Client: Which residue stands out at this site?

Consultant: A leucine near the end of a target helix, ringed by binder side chains. The target is a STAS/SEC14 domain-containing protein from Gammaproteobacteria. All structures and binding outcomes here are predictions, with no measured affinities behind them.

Client: The target sequence is: MEVTTQWQDNCLTVPVNTSNGSNSLYETLTEAHTVASSQSAKEGWATIFQINEETTISSIDHLSSLFDFETWAKNKGCVSLAIVMPEAMLDNYEAITPLLQLMHKRARVFFNLEDAQQWSIEMKQARRRELLH

The starting minibinder is: MDLEEVEKELMEAIEKNDFKKFLRLLSSFVKDFFKEHGEDSEEWEELKDFVYSAFRDFKIAKKIIEKLSQ

Structure prediction before any mutation:
């Protein structure tokens, strides 16, 4: 899992961590917002959330923060959300995925970063084709 | 489950401050909705408003419960 939020090739990779309390998620999402904004993020970028075994989305404040971030990202041209997690955590996040898909129709779970990155490239390319028509 | 039944069960989960049940009920309703509606439709925006309203109600109930615990 990345230690800090990274921007590379129009892709924002966010290490989501709530194990250190509610401020840790808020601080992480605030950093992600700042990083994406400093890139003058253009239409057709992607977000990847990295979740580890210590990450817990267990309160309404956690859920609301994630939704607010994704709503902002979509309004700024984000076209997809990939969620990378250990396979063992899939059941823990089963109920959250449909809600994230309400914010982004193209929200999908992956079990490794490389697959998420490849899929994100495909989603960015699909958006580019839409804009050329 | 229709909207009236969902609202009743969500209110029960909100009153009990039961985040796990709240999340499960809301997620199930949204999943069923996805089967029938497209992105950016008027119905889709109404669903977003419904979900955010439910979040707000849960937050308010949580604060009331916390005040009563002081």
């Amino acid at each position: 899992m990345e230690v800090t939020t990274q921007w590379q090739d129009n892709c924002l990779t966010v290490p989501v961590n709530t194990s250190n309390g509610s401020n840790s998620l808020y601080e992480t999402l605030t950093e992600a917002h700042t990083v994406a904004s400093s890139q003058s993020a253009k239409e057709g970028w992607a977000t990847i959330f990295q979740i580890n075994e210590e990450t817990t989305i267990s309160s309404i404040d956690h859920l609301s923060s994630l939704f607010d971030f994704e709503t902002w990202a979509k309004n700024k041209g984000c076209v997809s959300l990939a969620i990378v997690m250990p396979e063992a955590m899939l059941d823990n996040y089963e109920a959250i995925t449909p809600l994230l898909q309400l914010m982004h129709k193209r929200a999908r779970v992956f079990f490794n970063l490389e697959d998420a990155q490849q899929w994100s490239i495909e989603m960015k390319q699909a958006r580019r084709r839409e804009l050329l028509h | 489950m229709d909207l009236e039944e969902v609202e009743k069960e969500l209110m029960e989960a909100i009153e009990k401050n039961d985040f796990k049940k709240f999340l499960r009920l809301l997620s199930s309703f949204v999943k069923d909705f996805f089967k029938e509606h497209g992105e950016d439709s008027e119905e889709w925006e109404e669903l977003k408003d419904f979900v955010y309203s439910a979040f707000r109600d849960f937050k308010i109930a949580k604060k009331i419960i916390e005040k009563l615990s002081q």

How do they meet?

Consultant: The binder's second and third helices cover a largely nonpolar surface running from target I60 past F67 to that leucine, L102. Every swap is in the binder, and each variant is compared with the reference, the best design so far.

Client: What about L26Y? L26 rests against target L99.

Consultant: It ranks far worse, and no reliable pose emerges. Tyrosine is probably too bulky or too polar for this spot.

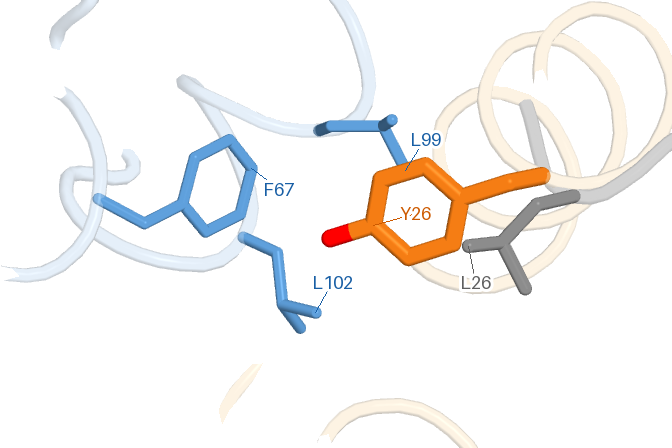
L26Y overlaid on the reference pose near target F67, L99 and L102, with the old side chain gray, the new one orange and the target blue. Here and below, any dashes link polar atoms that lie close in one sampled model; the description keeps to bonds found in a majority of the models.

Client: K59 touches target I60 and hydrogen-bonds to target S64. What does K59R do?

Consultant: It is predicted to be harmless, with no gain, so lysine stays. Arginine keeps the I60 contact without the hydrogen bond, suggesting that bond is dispensable.

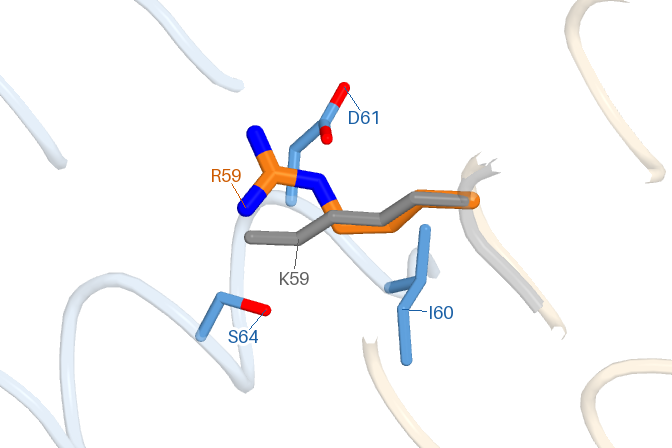
K59R beside target I60, D61 and S64.

Client: And W44Y? W44 lies on target L102 and hydrogen-bonds to its backbone.

Consultant: It ranks about the same, and W44 stays. Tyrosine preserves both interactions and reaches target K105, though binder F34 loses target P98 and binder Y52 loses its bond to the target F67 backbone. Either aromatic hydrogen-bond donor seems to serve.

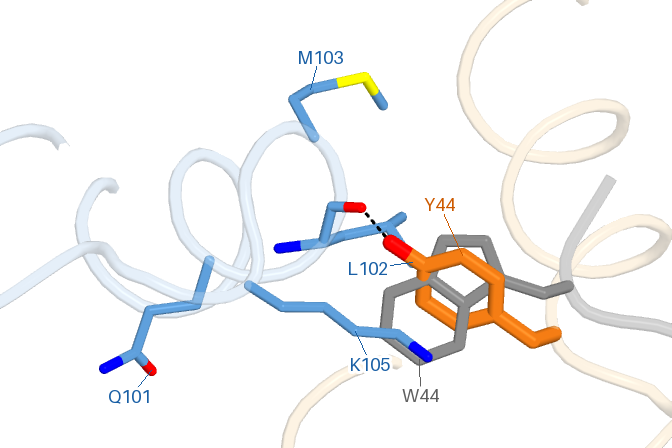
W44Y with target Q101, L102, M103 and K105.

Client: F55 sits among target I60, L63, S64 and F67. How does F55L fare?

Consultant: It is expected neither to help nor to hurt, and is set aside. Leucine gives up S64 but keeps the nonpolar partners, so a ring appears unnecessary.

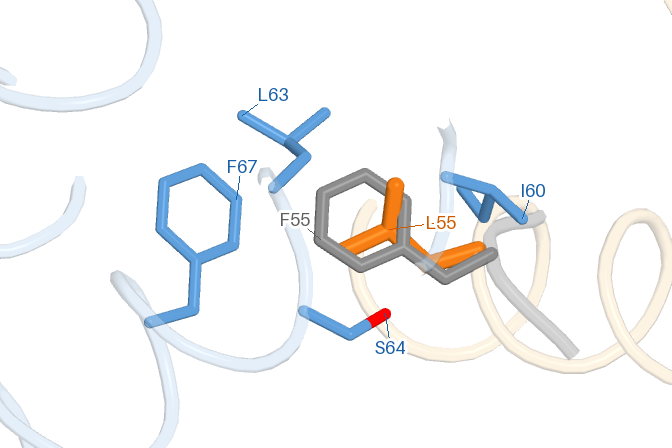
F55L among target I60, L63, S64 and F67.

Client: What about V30E, where valine nestles against target P98, L99 and L102?

Consultant: That is predicted to destabilize the complex severely, leaving no trustworthy pose. Burying a carboxylate among nonpolar side chains likely costs it water without supplying a partner.

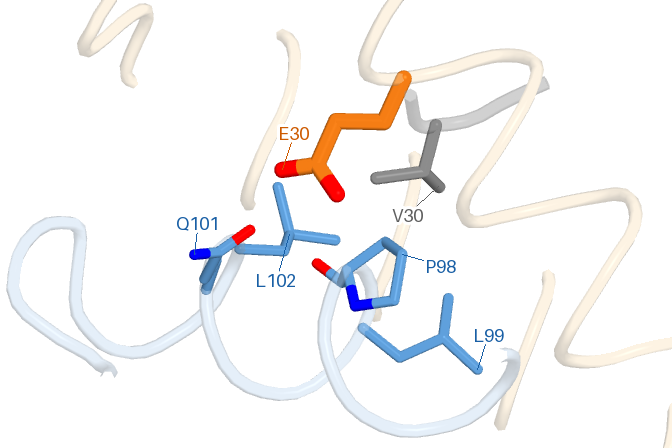
V30E overlaid on the reference pose near target P98, L99, Q101 and L102.

Client: S27 touches target A95 and hydrogen-bonds to its backbone. What happens with S27G?

Consultant: It ranks better and becomes the reference. Glycine only grazes target A95, P98 and L99, so the contacts don't explain the gain. Perhaps removing the side chain lets the helices settle together more comfortably.

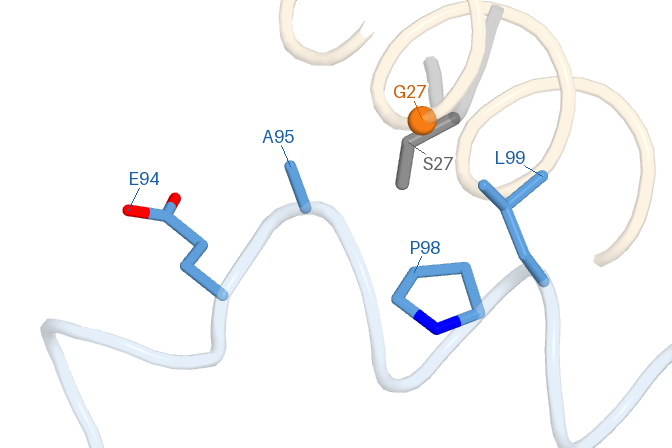
S27G facing target E94, A95, P98 and L99.

Client: And Y52F+F55L? In this reference, Y52 leans on target F67, while F55 still meets target I60, L63, S64 and F67.

Consultant: The pair ranks level with the reference and is not kept. F52 touches target M103 instead, L55 loses S64, and binder F22 comes away from I60. The tyrosine hydroxyl looks nonessential.

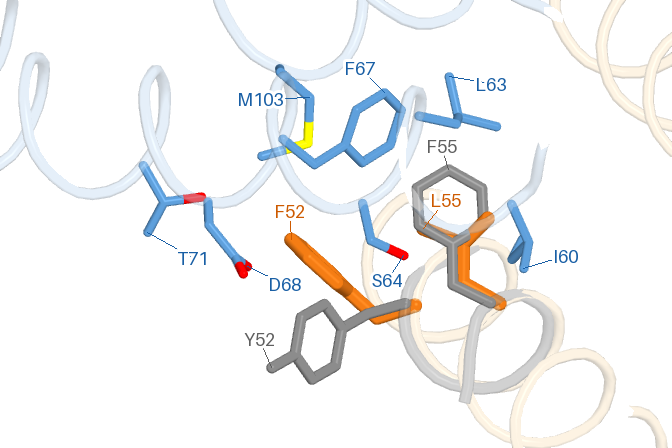
Y52F+F55L with target I60, L63, S64, F67, D68, T71 and M103.

Client: F22 contacts target I60, and E39, in a binder loop, contacts target K105. What about F22Y+E39N?

Consultant: Together they are predicted to be very harmful, and the binder's placement becomes uncertain. A hydroxyl may fit poorly near I60, or the lost negative charge near K105 may matter. Neither swap appears alone, so the cause stays open.

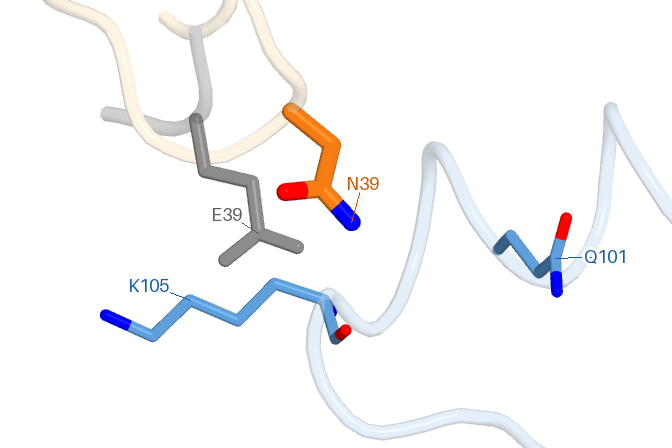
E39N overlaid on the reference pose near target Q101 and K105.

Client: How about Y52W, replacing the tyrosine against target F67?

Consultant: The ranking hardly moves, so the reference stands. Tryptophan also rests on F67, and its extra surface apparently adds nothing useful.

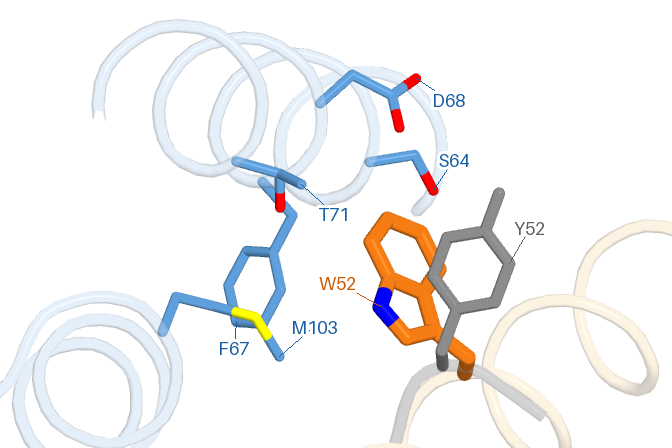
Y52W near target S64, F67, D68, T71 and M103.

Client: Binder F58 touches target I60. What does F58A do?

Consultant: It is expected to hurt badly, with no dependable pose. A methyl group probably cannot cover I60 as the ring does, and the ring may also support the binder's own fold.

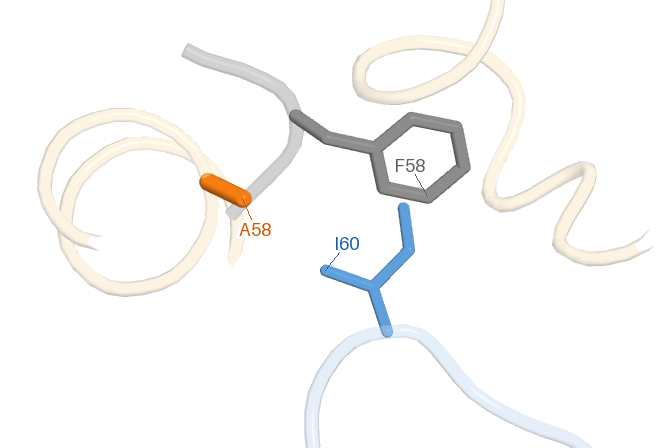
F58A beside target I60.

Client: And V51L? V51 sits against target L102.

Consultant: This variant ranks much worse and has no convincing pose. Leucine is also nonpolar, so shape is the likely problem: it reaches farther into what may be a tight space.

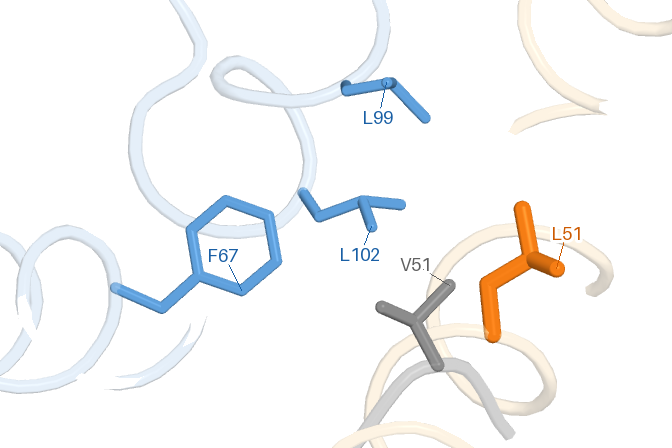
V51L near target F67, L99 and L102.

Client: What about V30K, at the valine touching target P98, L99 and L102?

Consultant: It is predicted to be strongly destabilizing, with no settled pose. Since glutamate fares similarly, this spot seems to reject long, charged side chains of either sign.

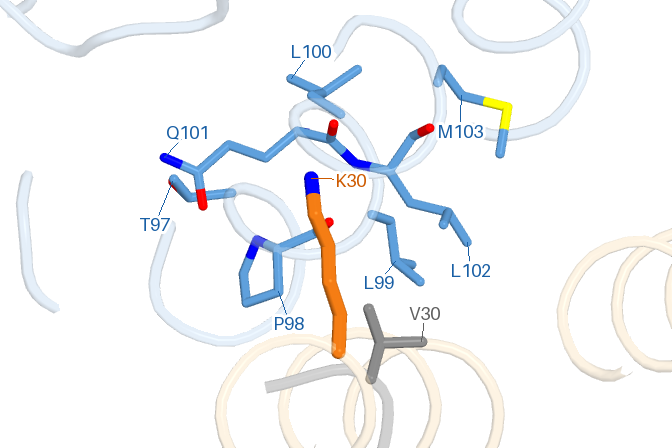
V30K overlaid on the reference pose beside target residues T97 through M103.

Client: Take Y52R+F55I. Y52 meets target F67, and F55 meets target I60, L63, S64 and F67.

Consultant: The pair is predicted to stabilize the complex and becomes the reference. I55 retains the phenylalanine's partners, R52 merely brushes target T71, and a salt bridge between binder D40 and target K105 disappears. Those contacts offer no clear explanation, and neither swap can be credited separately.

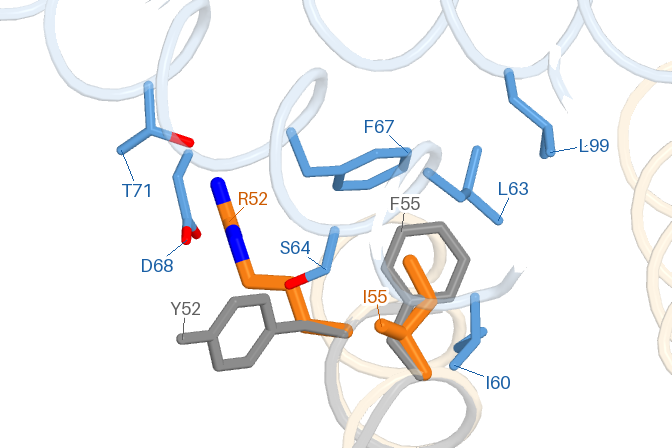
Y52R+F55I with target I60, L63, S64, F67, D68, T71 and L99.

Client: K48 touches target L102 and lies near the like charge of target K74. How does K48R fare?

Consultant: It is expected to help, and is carried forward. Arginine contacts target F67 and L102, and hydrogen-bonds to target T71 and the backbones of L102 and M103. Its guanidinium group can donate in several directions, which probably suits the exposed carbonyls at this helix end. Binder E45 now forms a salt bridge with K74, while binder R52 gains one with target D68 and reaches F67. Binder F19 and L23 lose target L63 and A95, respectively.

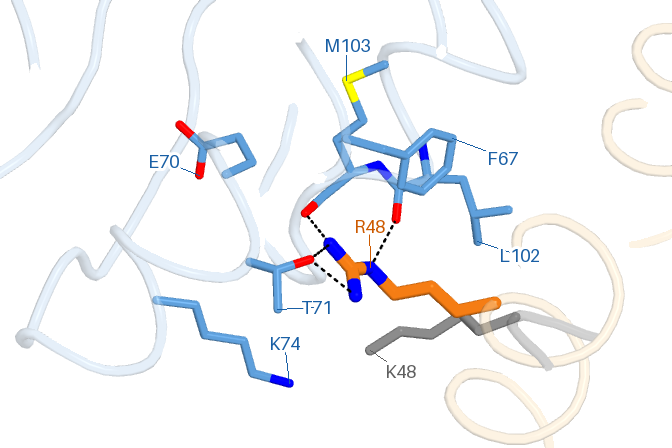
K48R among target F67, E70, T71, K74, L102 and M103.

Client: And E46D? E46 has no lasting contact with the target.

Consultant: It is predicted to be harmless but no better, so E46 stays. Aspartate makes no steady contact either, which likely explains the indifference, although binder R48 now lies close to the like charge of target K74.

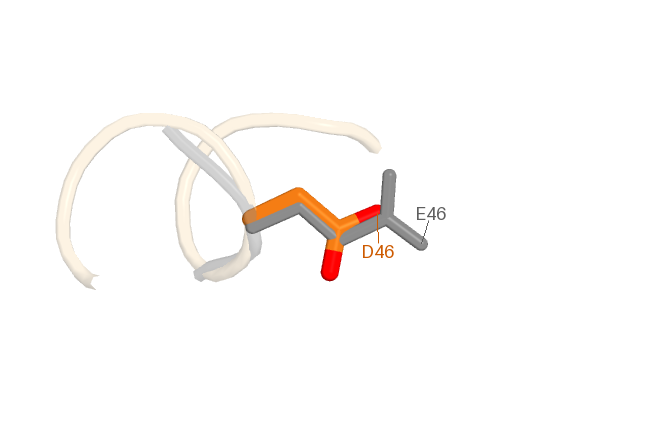
E46D, with no target residue close enough to be drawn.

Client: What about F58H, changing the binder ring that lies on target I60?

Consultant: It ranks far worse, and no credible pose remains. Taken with alanine, this suggests the position needs nonpolar bulk, which a smaller, polar ring does not supply.

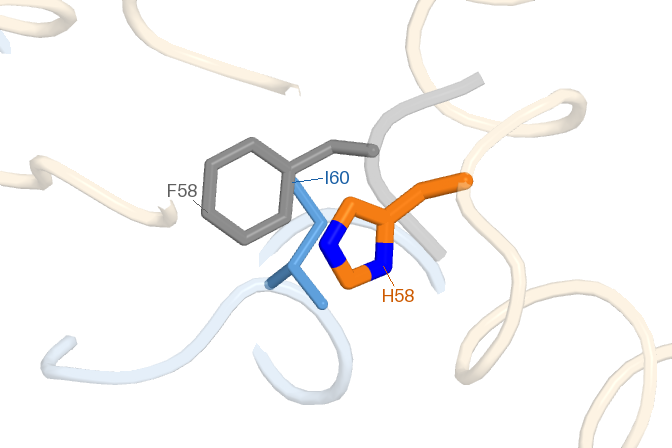
F58H overlaid on the reference pose beside target I60.

Client: Which design comes out best overall?

Consultant: The one carrying S27G+K48R+Y52R+F55I. It ranks far better than the start, and its interface is predicted with confidence.

Its sequence is: MDLEEVEKELMEAIEKNDFKKFLRLLGSFVKDFFKEHGEDSEEWEELRDFVRSAIRDFKIAKKIIEKLSQ

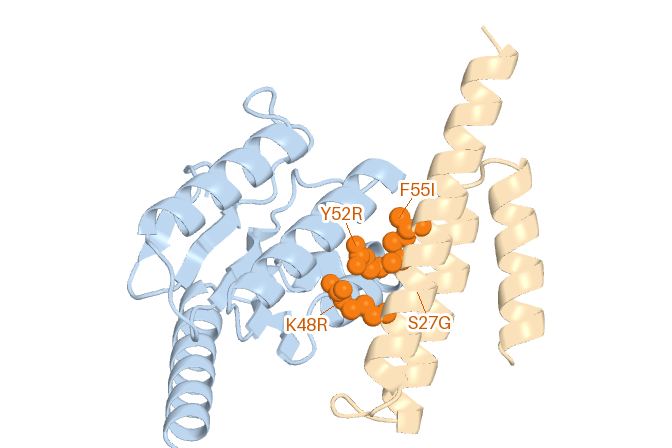
The final complex, with the target pale blue, the binder pale orange and the side chains that differ from the start as orange spheres.

Client: So what does this target want from a binder?

Consultant: The predictions favor closely fitted nonpolar cover at both ends of the site. Around target P98, L99 and L102, that means leucine at binder position 26 and compact valines at 30 and 51, with binder F34 and L47 alongside and tryptophan or tyrosine at 44. Around target I60, it means binder F19, F22 and especially F58, plus a nonpolar side chain at 55, where several shapes fit.

They also favor glycine over serine at binder position 27, and arginine at 48 to meet target T71 and the backbone of L102 and M103. Binder position 52 is permissive, and its arginine, introduced with I55, ends up paired with target D68. Conservative swaps at binder positions 46 and 59 matter little. The predictions argue against charge at 30, tyrosine at 26, leucine at 51, a small or polar side chain at 58, and the combination F22Y+E39N.